The target is the phage replisome organizer protein from Lactococcus lactis subsp. cremoris.

Target sequence: MEKEKKTETEELFSNYFSIFTNLSKKNLSRRAMALQVFITLSYEQKERSVIGANNYVEYYKSKNPGDNEAKFSINAYEFLSNMMFEEYQQKVKVKKETLGGLI

Starting nanobody, numbered sequentially along the chain: QVQLQESGGGLVQAGGSLRLSCAASGNVTSNDYMGWYRQAPGKEREFVAGISVDGTVYADSVKGRFTISRDNAKNTVYLQMNSLKPEDTAVYYCAAILVDTNERYWGQGTQVTVSS

Computed backbone of the complex, before any changes:
Amino acid sequence: MEKEKKTETEELFSNYFSIFTNLSKKNLSRRAMALQVFITLSYEQKERSVIGANNYVEYYKSKNPGDNEAKFSINAYEFLSNMMFEEYQQKVKVKKETLGGLI
Amino acid sequence: QVQLQESGGGLVQAGGSLRLSCAASGNVTSNDYMGWYRQAPGKEREFVAGISVDGTVYADSVKGRFTISRDNAKNTVYLQMNSLKPEDTAVYYCAAILVDTNERYWGQGTQVTVSS
């Protein structure tokens, strides 16, 4: 049980953190601080943080296409420490541009 | 340590203008990012406009209506808001992002209310 949780925690955090580092290189910093918060989350919260991170990235890019480096996006540490992932449990609707999505 | 003080909020009619100011104190340089965010009741805090040495960035919802500028000598950033709409009603927060550490500091916020 504890060994499986620790291994899964490391995999979930790696996924979580990579979502933010792929958004912006600024997130290469503060990894240890983000991990410290991530460890304190319940298992359900850890899973919701990954969901929330993916949805936030989609949302941020859709609203701020001019911020190519995502300089002004929320960072990985803030997103966890402020529990912001709870606000992003719904997918950002991405409009498909072609009838091919139906065909 | 960085402290940010917003000012210039208030009540304005739709189509009107306001100018927000944010005075930064502490260890903020012209290389650091400064920007504005806003939060309406029941919504997430969203990015509005930002300024860096590379130029300015605007959210799509405010492009063409809002202008961000910075006076480096006063360590102050401004948000000129024109053609205001009721949907611009929110608490506006100034933020500074220290490039070297990726630390972000928030101001206390200033209320902007746009009535029809």
């Amino acid at each position: 049980m504890e060994k499986e949780k620790k291994t899964e925690t490391e995999e979930l955090f790696s996924n979580y953190f990579s979502i933010f580092t792929n958004l912006s290189k600024k997130n290469l910093s503060r990894r240890a601080m983000a991990l410290q918060v991530f460890i304190t989350l319940s298992y359900e919260q850890k899973e919701r943080s990954v969901i929330g991170a993916n949805n936030y990235v989609e949302y941020y890019k859709s609203k701020n296409p001019g911020d190519n480096e995502a300089k002004f996006s929320i960072n990985a540490y803030e997103f966890l420490s402020n529990m912001m992932f709870e606000e992003y449990q719904q997918k950002v609707k991405v409009k498909k541009e072609t009838l091919g999505g139906l065909i | 340590q960085v402290q940010l003080q917003e000012s210039g909020g208030g009540l304005v009619q739709a189509g009107g203008s306001l100018r927000l100011s944010c005075a930064a104190s502490g260890n903020v340089t012209s290389n650091d990012y400064m920007g504005w965010y806003r939060q309406a009741p029941g919504k997430e805090r969203e990015f509005v406009a930002g300024i860096s040495v590379d130029g300015t960035v605007y959210a799509d919802s405010v492009k063409g209506r809002f202008t961000i500028s910075r006076d480096n000598a006063k360590n102050t950033v401004y948000l000129q808001m024109n053609s205001l709409k009721p949907e611009d009603t929110a608490v506006y927060y100034c933020a500074a992002i220290l490039v070297d550490t990726n630390e972000r500091y928030w101001g206390q916020g200033t209320q902007v209310t746009v009535s029809s």

All structures here are modeled, and every effect on binding is a prediction drawn from them rather than a measurement.

The first trial introduces I51F/T101E/E103Q into the starting nanobody, which serves as the parent sequence until a variant improves on it. I51 in CDR2 grazes the target's F72, while in CDR3, T101 lies lightly against the target's S29 and R30, and E103 against R30. With these edits, we see much looser predicted binding. The variant cannot be placed reliably on the target, and such faint original contacts do not explain why.

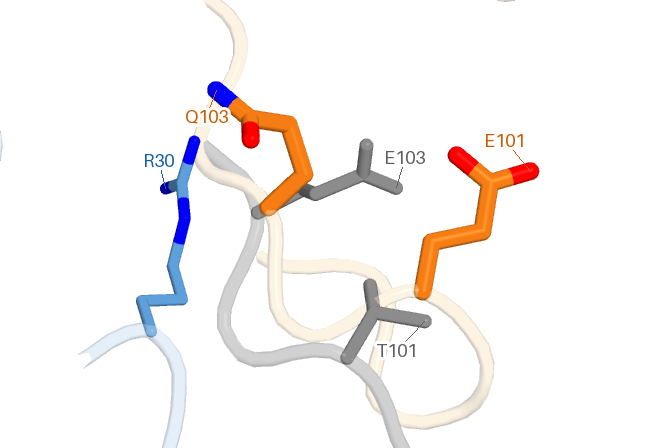
E103Q and T101E overlaid on the parent's pose near target R30, with old side chains in gray, new ones in orange and target residues in blue. Here and below, any dashes link polar atoms that lie close in one sampled model; the text follows the consensus of the predictions, so the two can differ.

The second trial makes I51L/S52A in CDR2, where I51 brushes the target's F72 and S52 hydrogen bonds to its K71. The result is likely a far poorer binder than the parent sequence. No dependable pose emerges. Alanine lacks the hydroxyl of serine, which may matter, although its effect cannot be separated from that of the leucine.

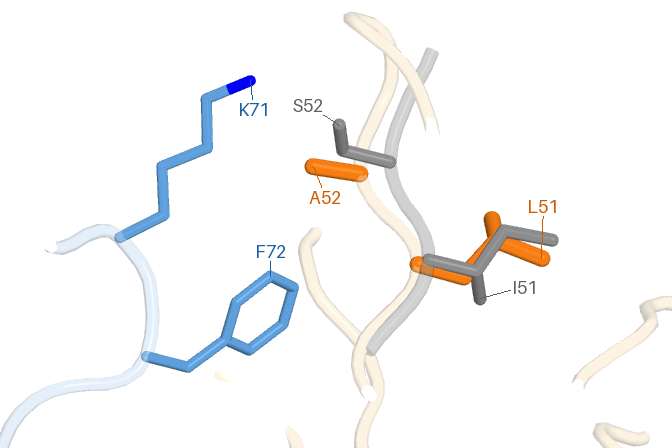
S52A and I51L overlaid on the parent's pose, with target K71 and F72.

The third trial combines G50T/N102G. G50 in CDR2 only just reaches the target's F72. N102 in CDR3 rests against the target's K26 and hydrogen bonds to its backbone, while its own backbone bonds to the target's R30 and N75. When the pair is modeled, the complex is strongly destabilized. Its geometry is uncertain, but glycine may loosen a well-connected loop, and threonine may crowd F72.

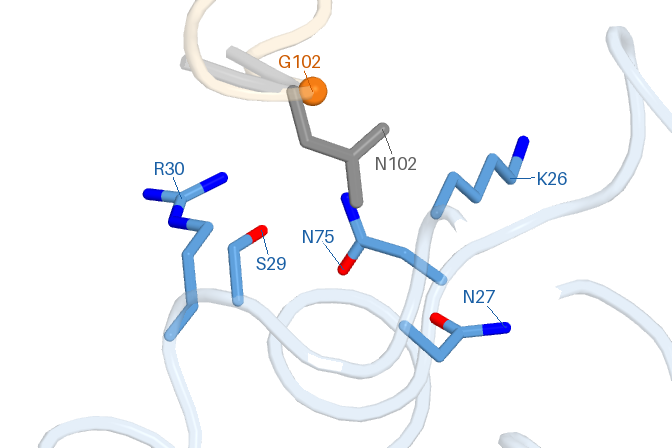
N102G overlaid on the parent's pose, with target K26, R30 and N75.

The fourth trial tests D54T/R104K. D54 in CDR2 forms a salt bridge with the target's K71, close to the like-charged E69. R104 in CDR3 sits near the target's K26, hydrogen bonds to the backbone of F72 and S73, and lies against I74 and E78, forming a salt bridge with the latter. Computationally, this variant binds very unfavorably compared with the parent sequence. It finds no clear pose. Threonine forfeits a salt bridge, and lysine probably cannot reproduce the several simultaneous bonds of arginine's guanidinium group.

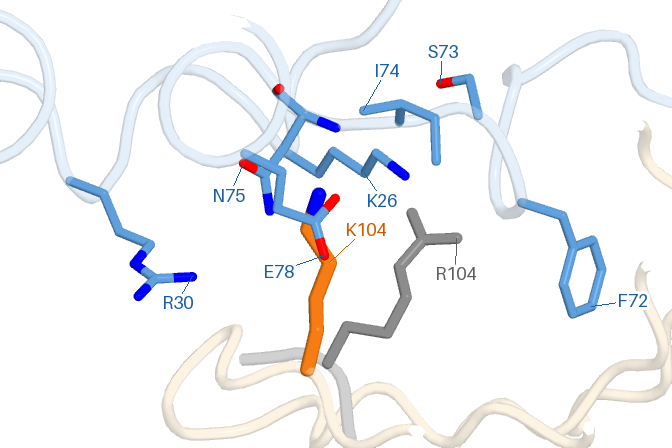
R104K overlaid on the parent's pose, with target F72, S73, I74 and E78.

The fifth trial makes V57I/I97Y/N102E. V57 in CDR2 contacts the target's D67 and F72, I97 in CDR3 also meets F72, and N102 engages the target's K26, R30 and N75. If we introduce these edits, the prediction is much looser binding. The model settles on no arrangement. All three side chains grow, so crowding is a plausible cause.

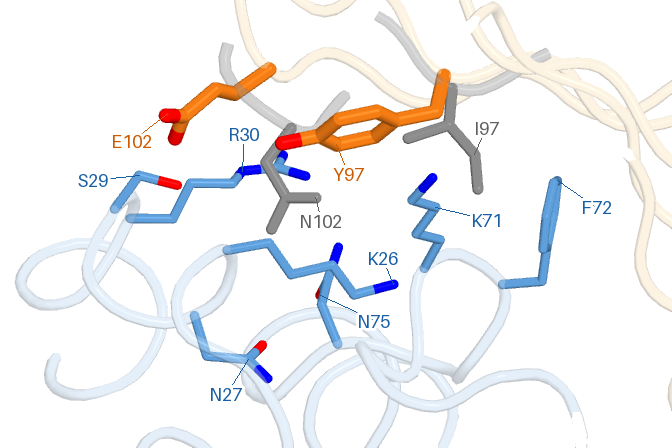
N102E and I97Y overlaid on the parent's pose, with target K26, R30, F72 and N75.

The sixth trial introduces G50W/I51Y at two CDR2 positions that skim the target's F72. This is likely a much poorer binder than the parent sequence. With no trustworthy pose, the reason is conjectural, but two large rings, one replacing a glycine, may occupy the space F72 needs or disturb the nanobody's fold.

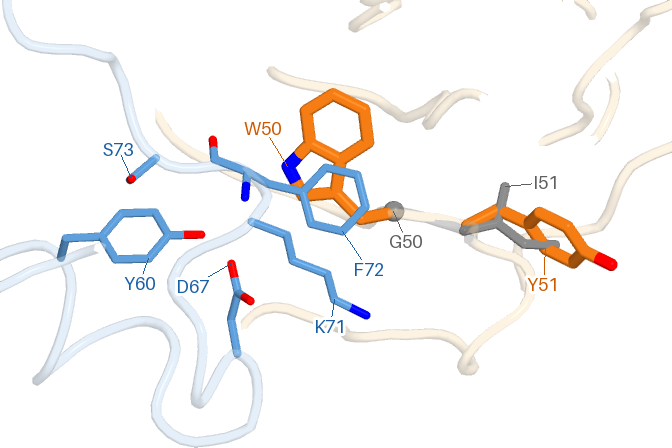
G50W and I51Y overlaid on the parent's pose, with target K71, F72 and S73.

The seventh trial pairs G35I/N102W. G35 in CDR1 has marginal contact with the target's F72, and N102 makes its hydrogen bonds to the target's K26, R30 and N75. In the model, the complex is greatly destabilized. The binder's position is unresolved. Isoleucine may intrude on F72, and tryptophan may be too bulky for the polar site around residue 102.

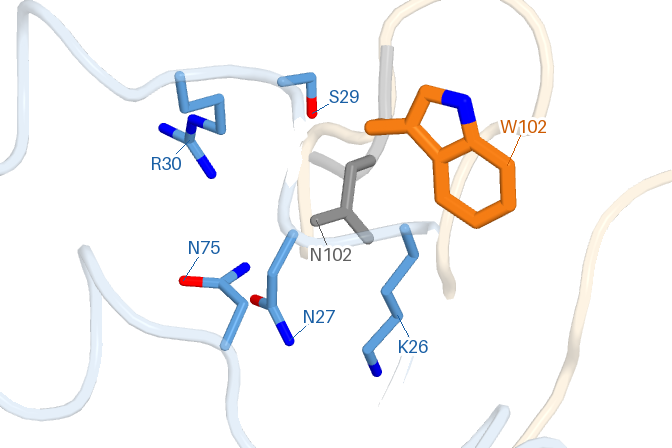
N102W overlaid on the parent's pose, with target K26, R30 and N75.

The eighth trial makes N31D/Y33K/N102D. In CDR1, N31 has no persistent contact and Y33 lies against the target's K71 and F72, while N102 in CDR3 engages the target's K26, R30 and N75. Computationally, the variant binds far more favorably than the parent sequence, and all three edits are carried forward.

D102 stays against the target's K26 and now forms a salt bridge with it. It bonds to the target's N75 through both side chain and backbone, though the bonds to R30 and the K26 backbone are gone. K33 keeps contact with the target's F72 and hydrogen bonds to the K71 backbone, despite the nearby positive charge of K26. D31 makes no steady contact, and the binder's framework E46 gains a hydrogen bond to the target's Y59. Aspartate plausibly suits position 102 because it adds a complementary charge at the size of asparagine, but the gain belongs to the edits as a group.

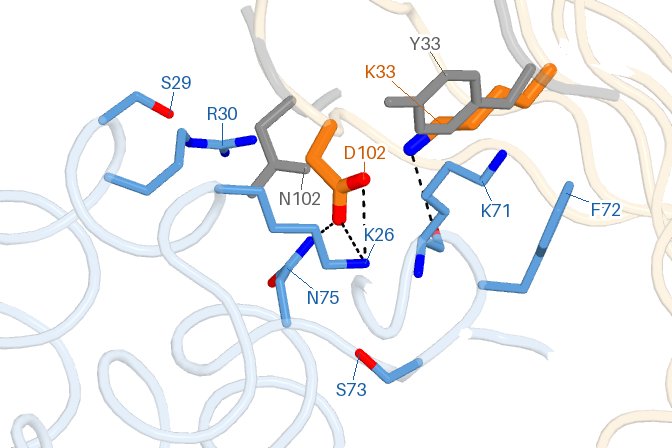
N102D and Y33K, with target K26, K71, F72 and N75.

The ninth trial applies K33S/D102R to the new parent sequence. K33 contacts the target's F72 and K71 backbone, and D102 pairs with the target's K26 and N75. Here we see much looser predicted binding. No credible pose is found. Arginine would face K26 with a like charge, and serine is probably too short to take over the contacts of lysine.

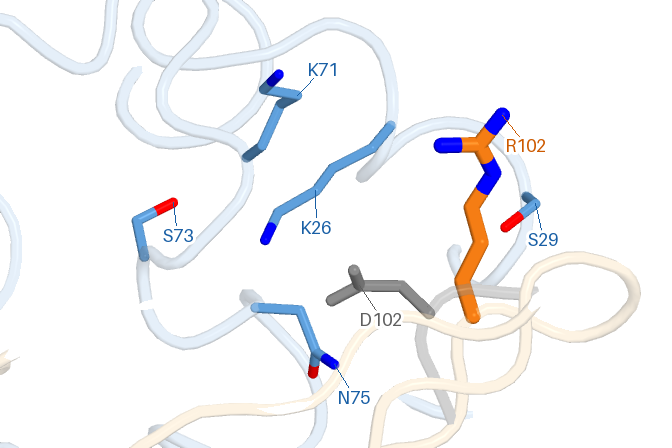
D102R overlaid on the parent's pose, with target K26 and N75.

The tenth trial tests A59P/E103K. A59 in CDR2 lightly touches the target's K63 and N64, and E103 its R30. The variant is likely a far poorer binder than the parent sequence. Its placement is indeterminate. Proline may distort the backbone beside the binder's D60, which bonds to the target's K63 backbone, and lysine may repel R30.

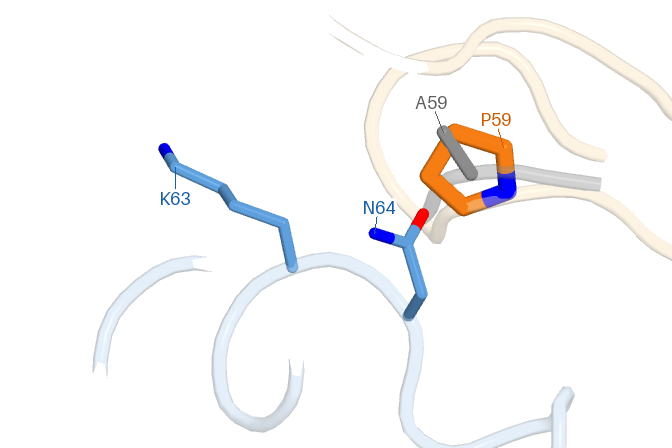
A59P overlaid on the parent's pose, with target K63 and N64.

The eleventh trial combines M34I/G50D/S52T. M34 in CDR1 and G50 graze the target's F72, and S52 now only brushes the target's K71 and F72. When these edits are modeled, the complex is severely destabilized. No convincing pose remains. The slight original contacts explain little, though a side chain at position 50 may again lack room.

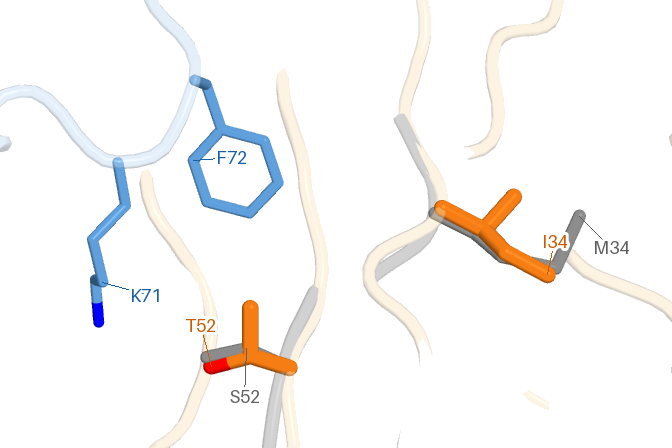
S52T and M34I overlaid on the parent's pose, with target K71 and F72.

The twelfth trial introduces G50I/I97L/E103F. G50 borders the target's F72, I97 rests on it, and E103 just reaches the target's R30. Computationally, this binder compares very unfavorably with the parent sequence. It cannot be docked with any certainty. Threonine, tryptophan, aspartate and isoleucine at position 50 have all accompanied large predicted losses, which suggests a need for glycine, although none is tested alone.

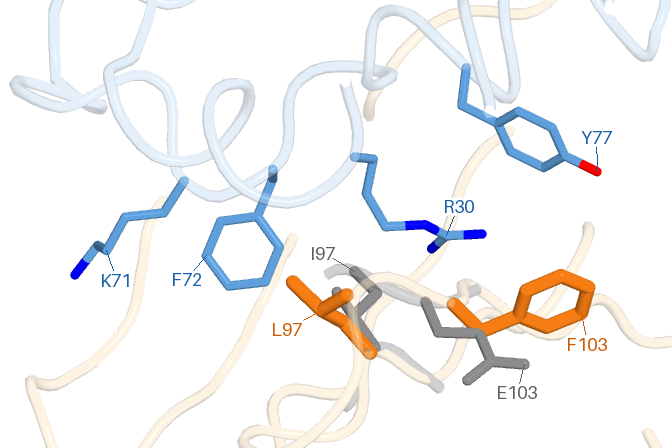
I97L and E103F overlaid on the parent's pose, with target R30 and F72.

The thirteenth trial makes K33D/V57T. K33 touches the target's F72 and bonds to its K71 backbone, and V57 lies against the target's D67 and F72. With this pair, we see looser predicted binding. T57 retains both contacts of valine, while D33 keeps F72 but loses the hydrogen bond. Removing the like charge near the target's K26 evidently does not compensate. The lost bond, or a more polar surface against F72, may be responsible.

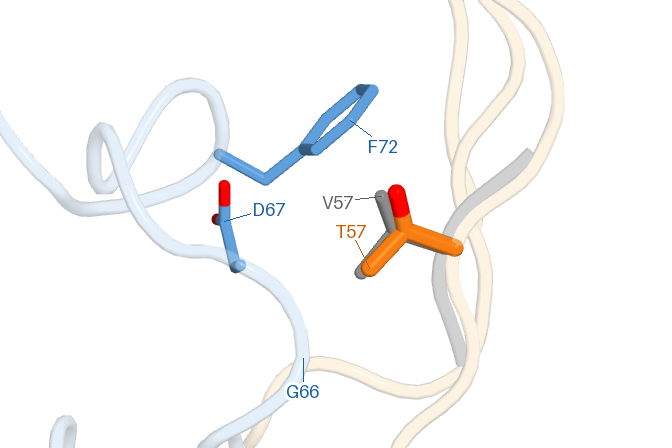
V57T, with target G66, D67 and F72.

The fourteenth trial tests D102Y/E103Q. D102 holds the target's K26 and N75, and E103 sits at the edge of its R30. The outcome is likely a much poorer binder than the parent sequence. The model offers no firm pose. Both edits remove negative charge beside basic target residues, and tyrosine may also be too large.

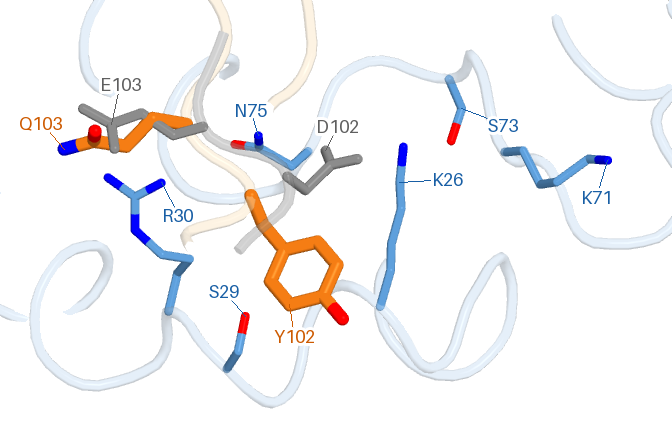
D102Y and E103Q overlaid on the parent's pose, with target K26, R30 and N75.

The fifteenth trial makes D100E/T101R in CDR3. D100 has no lasting contact, and T101 skims the target's S29 and R30. When the pair is modeled, the complex is stabilized, and both edits enter the parent sequence. R101 hydrogen bonds through its backbone to the target's R30, E100 makes no steady contact, and D102 now lies near the target's like-charged E78. Because the new bond uses the binder's backbone, the benefit may come from a shift of the loop more than from arginine's charge.

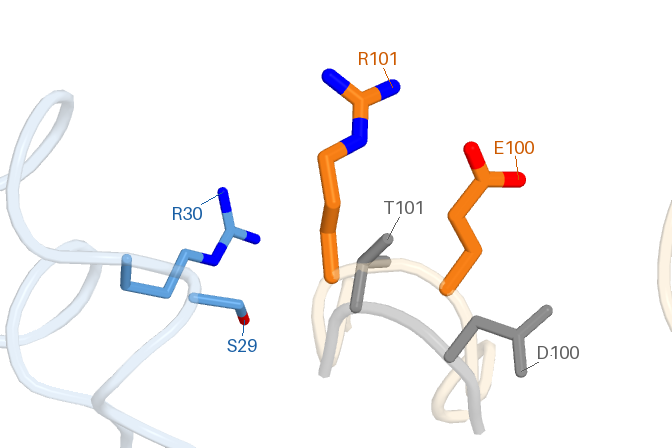
T101R and D100E, with target S29 and R30.

The sixteenth trial introduces S52N/V57T/I97R. S52 brushes the target's K71 and F72, V57 contacts its D67 and F72, and I97 also meets F72. Computationally, the variant binds far less favorably than the parent sequence. No reliable pose results. V57T kept its contacts in the thirteenth trial, so suspicion falls more on the other edits, particularly a long, charged arginine replacing hydrophobic contact with F72.

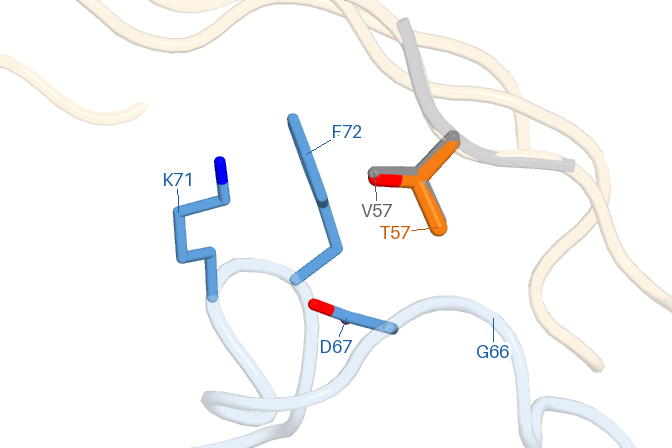
V57T overlaid on the parent's pose, with target D67, K71 and F72.

The seventeenth trial makes K33Y/R101T/D102N, restoring three starting residues. K33 bonds to the target's K71 backbone, R101 to its R30, and D102 to its K26 and N75. If we introduce these edits, the expected binding is much looser. The complex has no well-defined pose. The binder's D31 and E100 remain, so they do not suffice alone, and the earlier gains probably depend on one or more of the reverted positions.

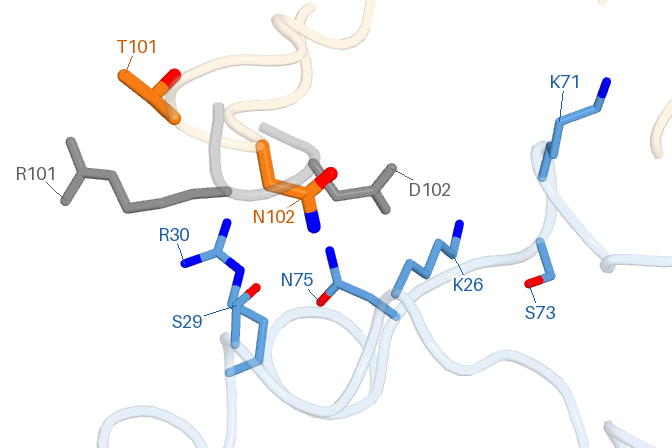
D102N and R101T overlaid on the parent's pose, with target K26, R30 and N75.

The best design overall comes from the fifteenth trial and carries N31D/Y33K/D100E/T101R/N102D. It is predicted to bind far better than the starting nanobody, with a confidently modeled interface.

Final sequence: QVQLQESGGGLVQAGGSLRLSCAASGNVTSDDKMGWYRQAPGKEREFVAGISVDGTVYADSVKGRFTISRDNAKNTVYLQMNSLKPEDTAVYYCAAILVERDERYWGQGTQVTVSS

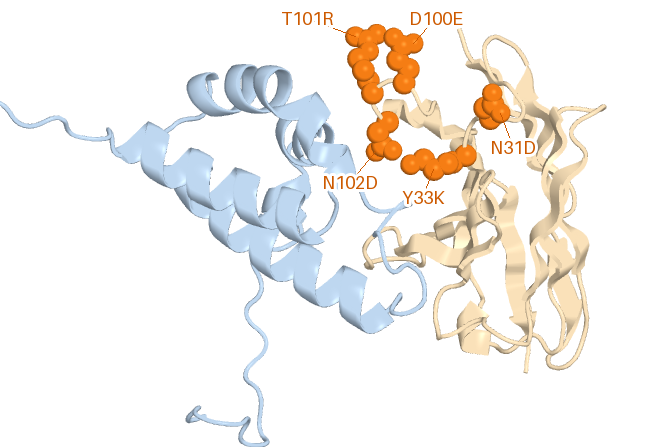
The whole final complex, with the target in pale blue, the binder in pale orange and side chains that differ from the start as orange spheres.

The predictions favor a binder that closely surrounds the target's F72. The binder's F47, V57 and I97 supply hydrophobic contact, Y37 bonds to the F72 backbone, and K33 lies against F72 while bonding to the target's K71 backbone. Around this center, the models favor complementary charges: a short acid at binder position 102 for the target's K26 and N75, another at 54 for K71, and arginine at 104 for E78 and the backbone of F72 and S73. The binder's R101 backbone holds the target's R30, and its framework E44, E46 and D60 extend the interface to the target's Y88, Y59 and K63, respectively.

The predictions discourage side chains at the binder's G35 and G50, added bulk or polarity around the target's F72, and loss of the acid at binder position 103. At 102 they disfavor glycine and large or positive residues, and even the longer acid, glutamate, appears only in a variant with a large predicted loss. Since every trial changes several residues, these preferences are inferences from combinations of edits.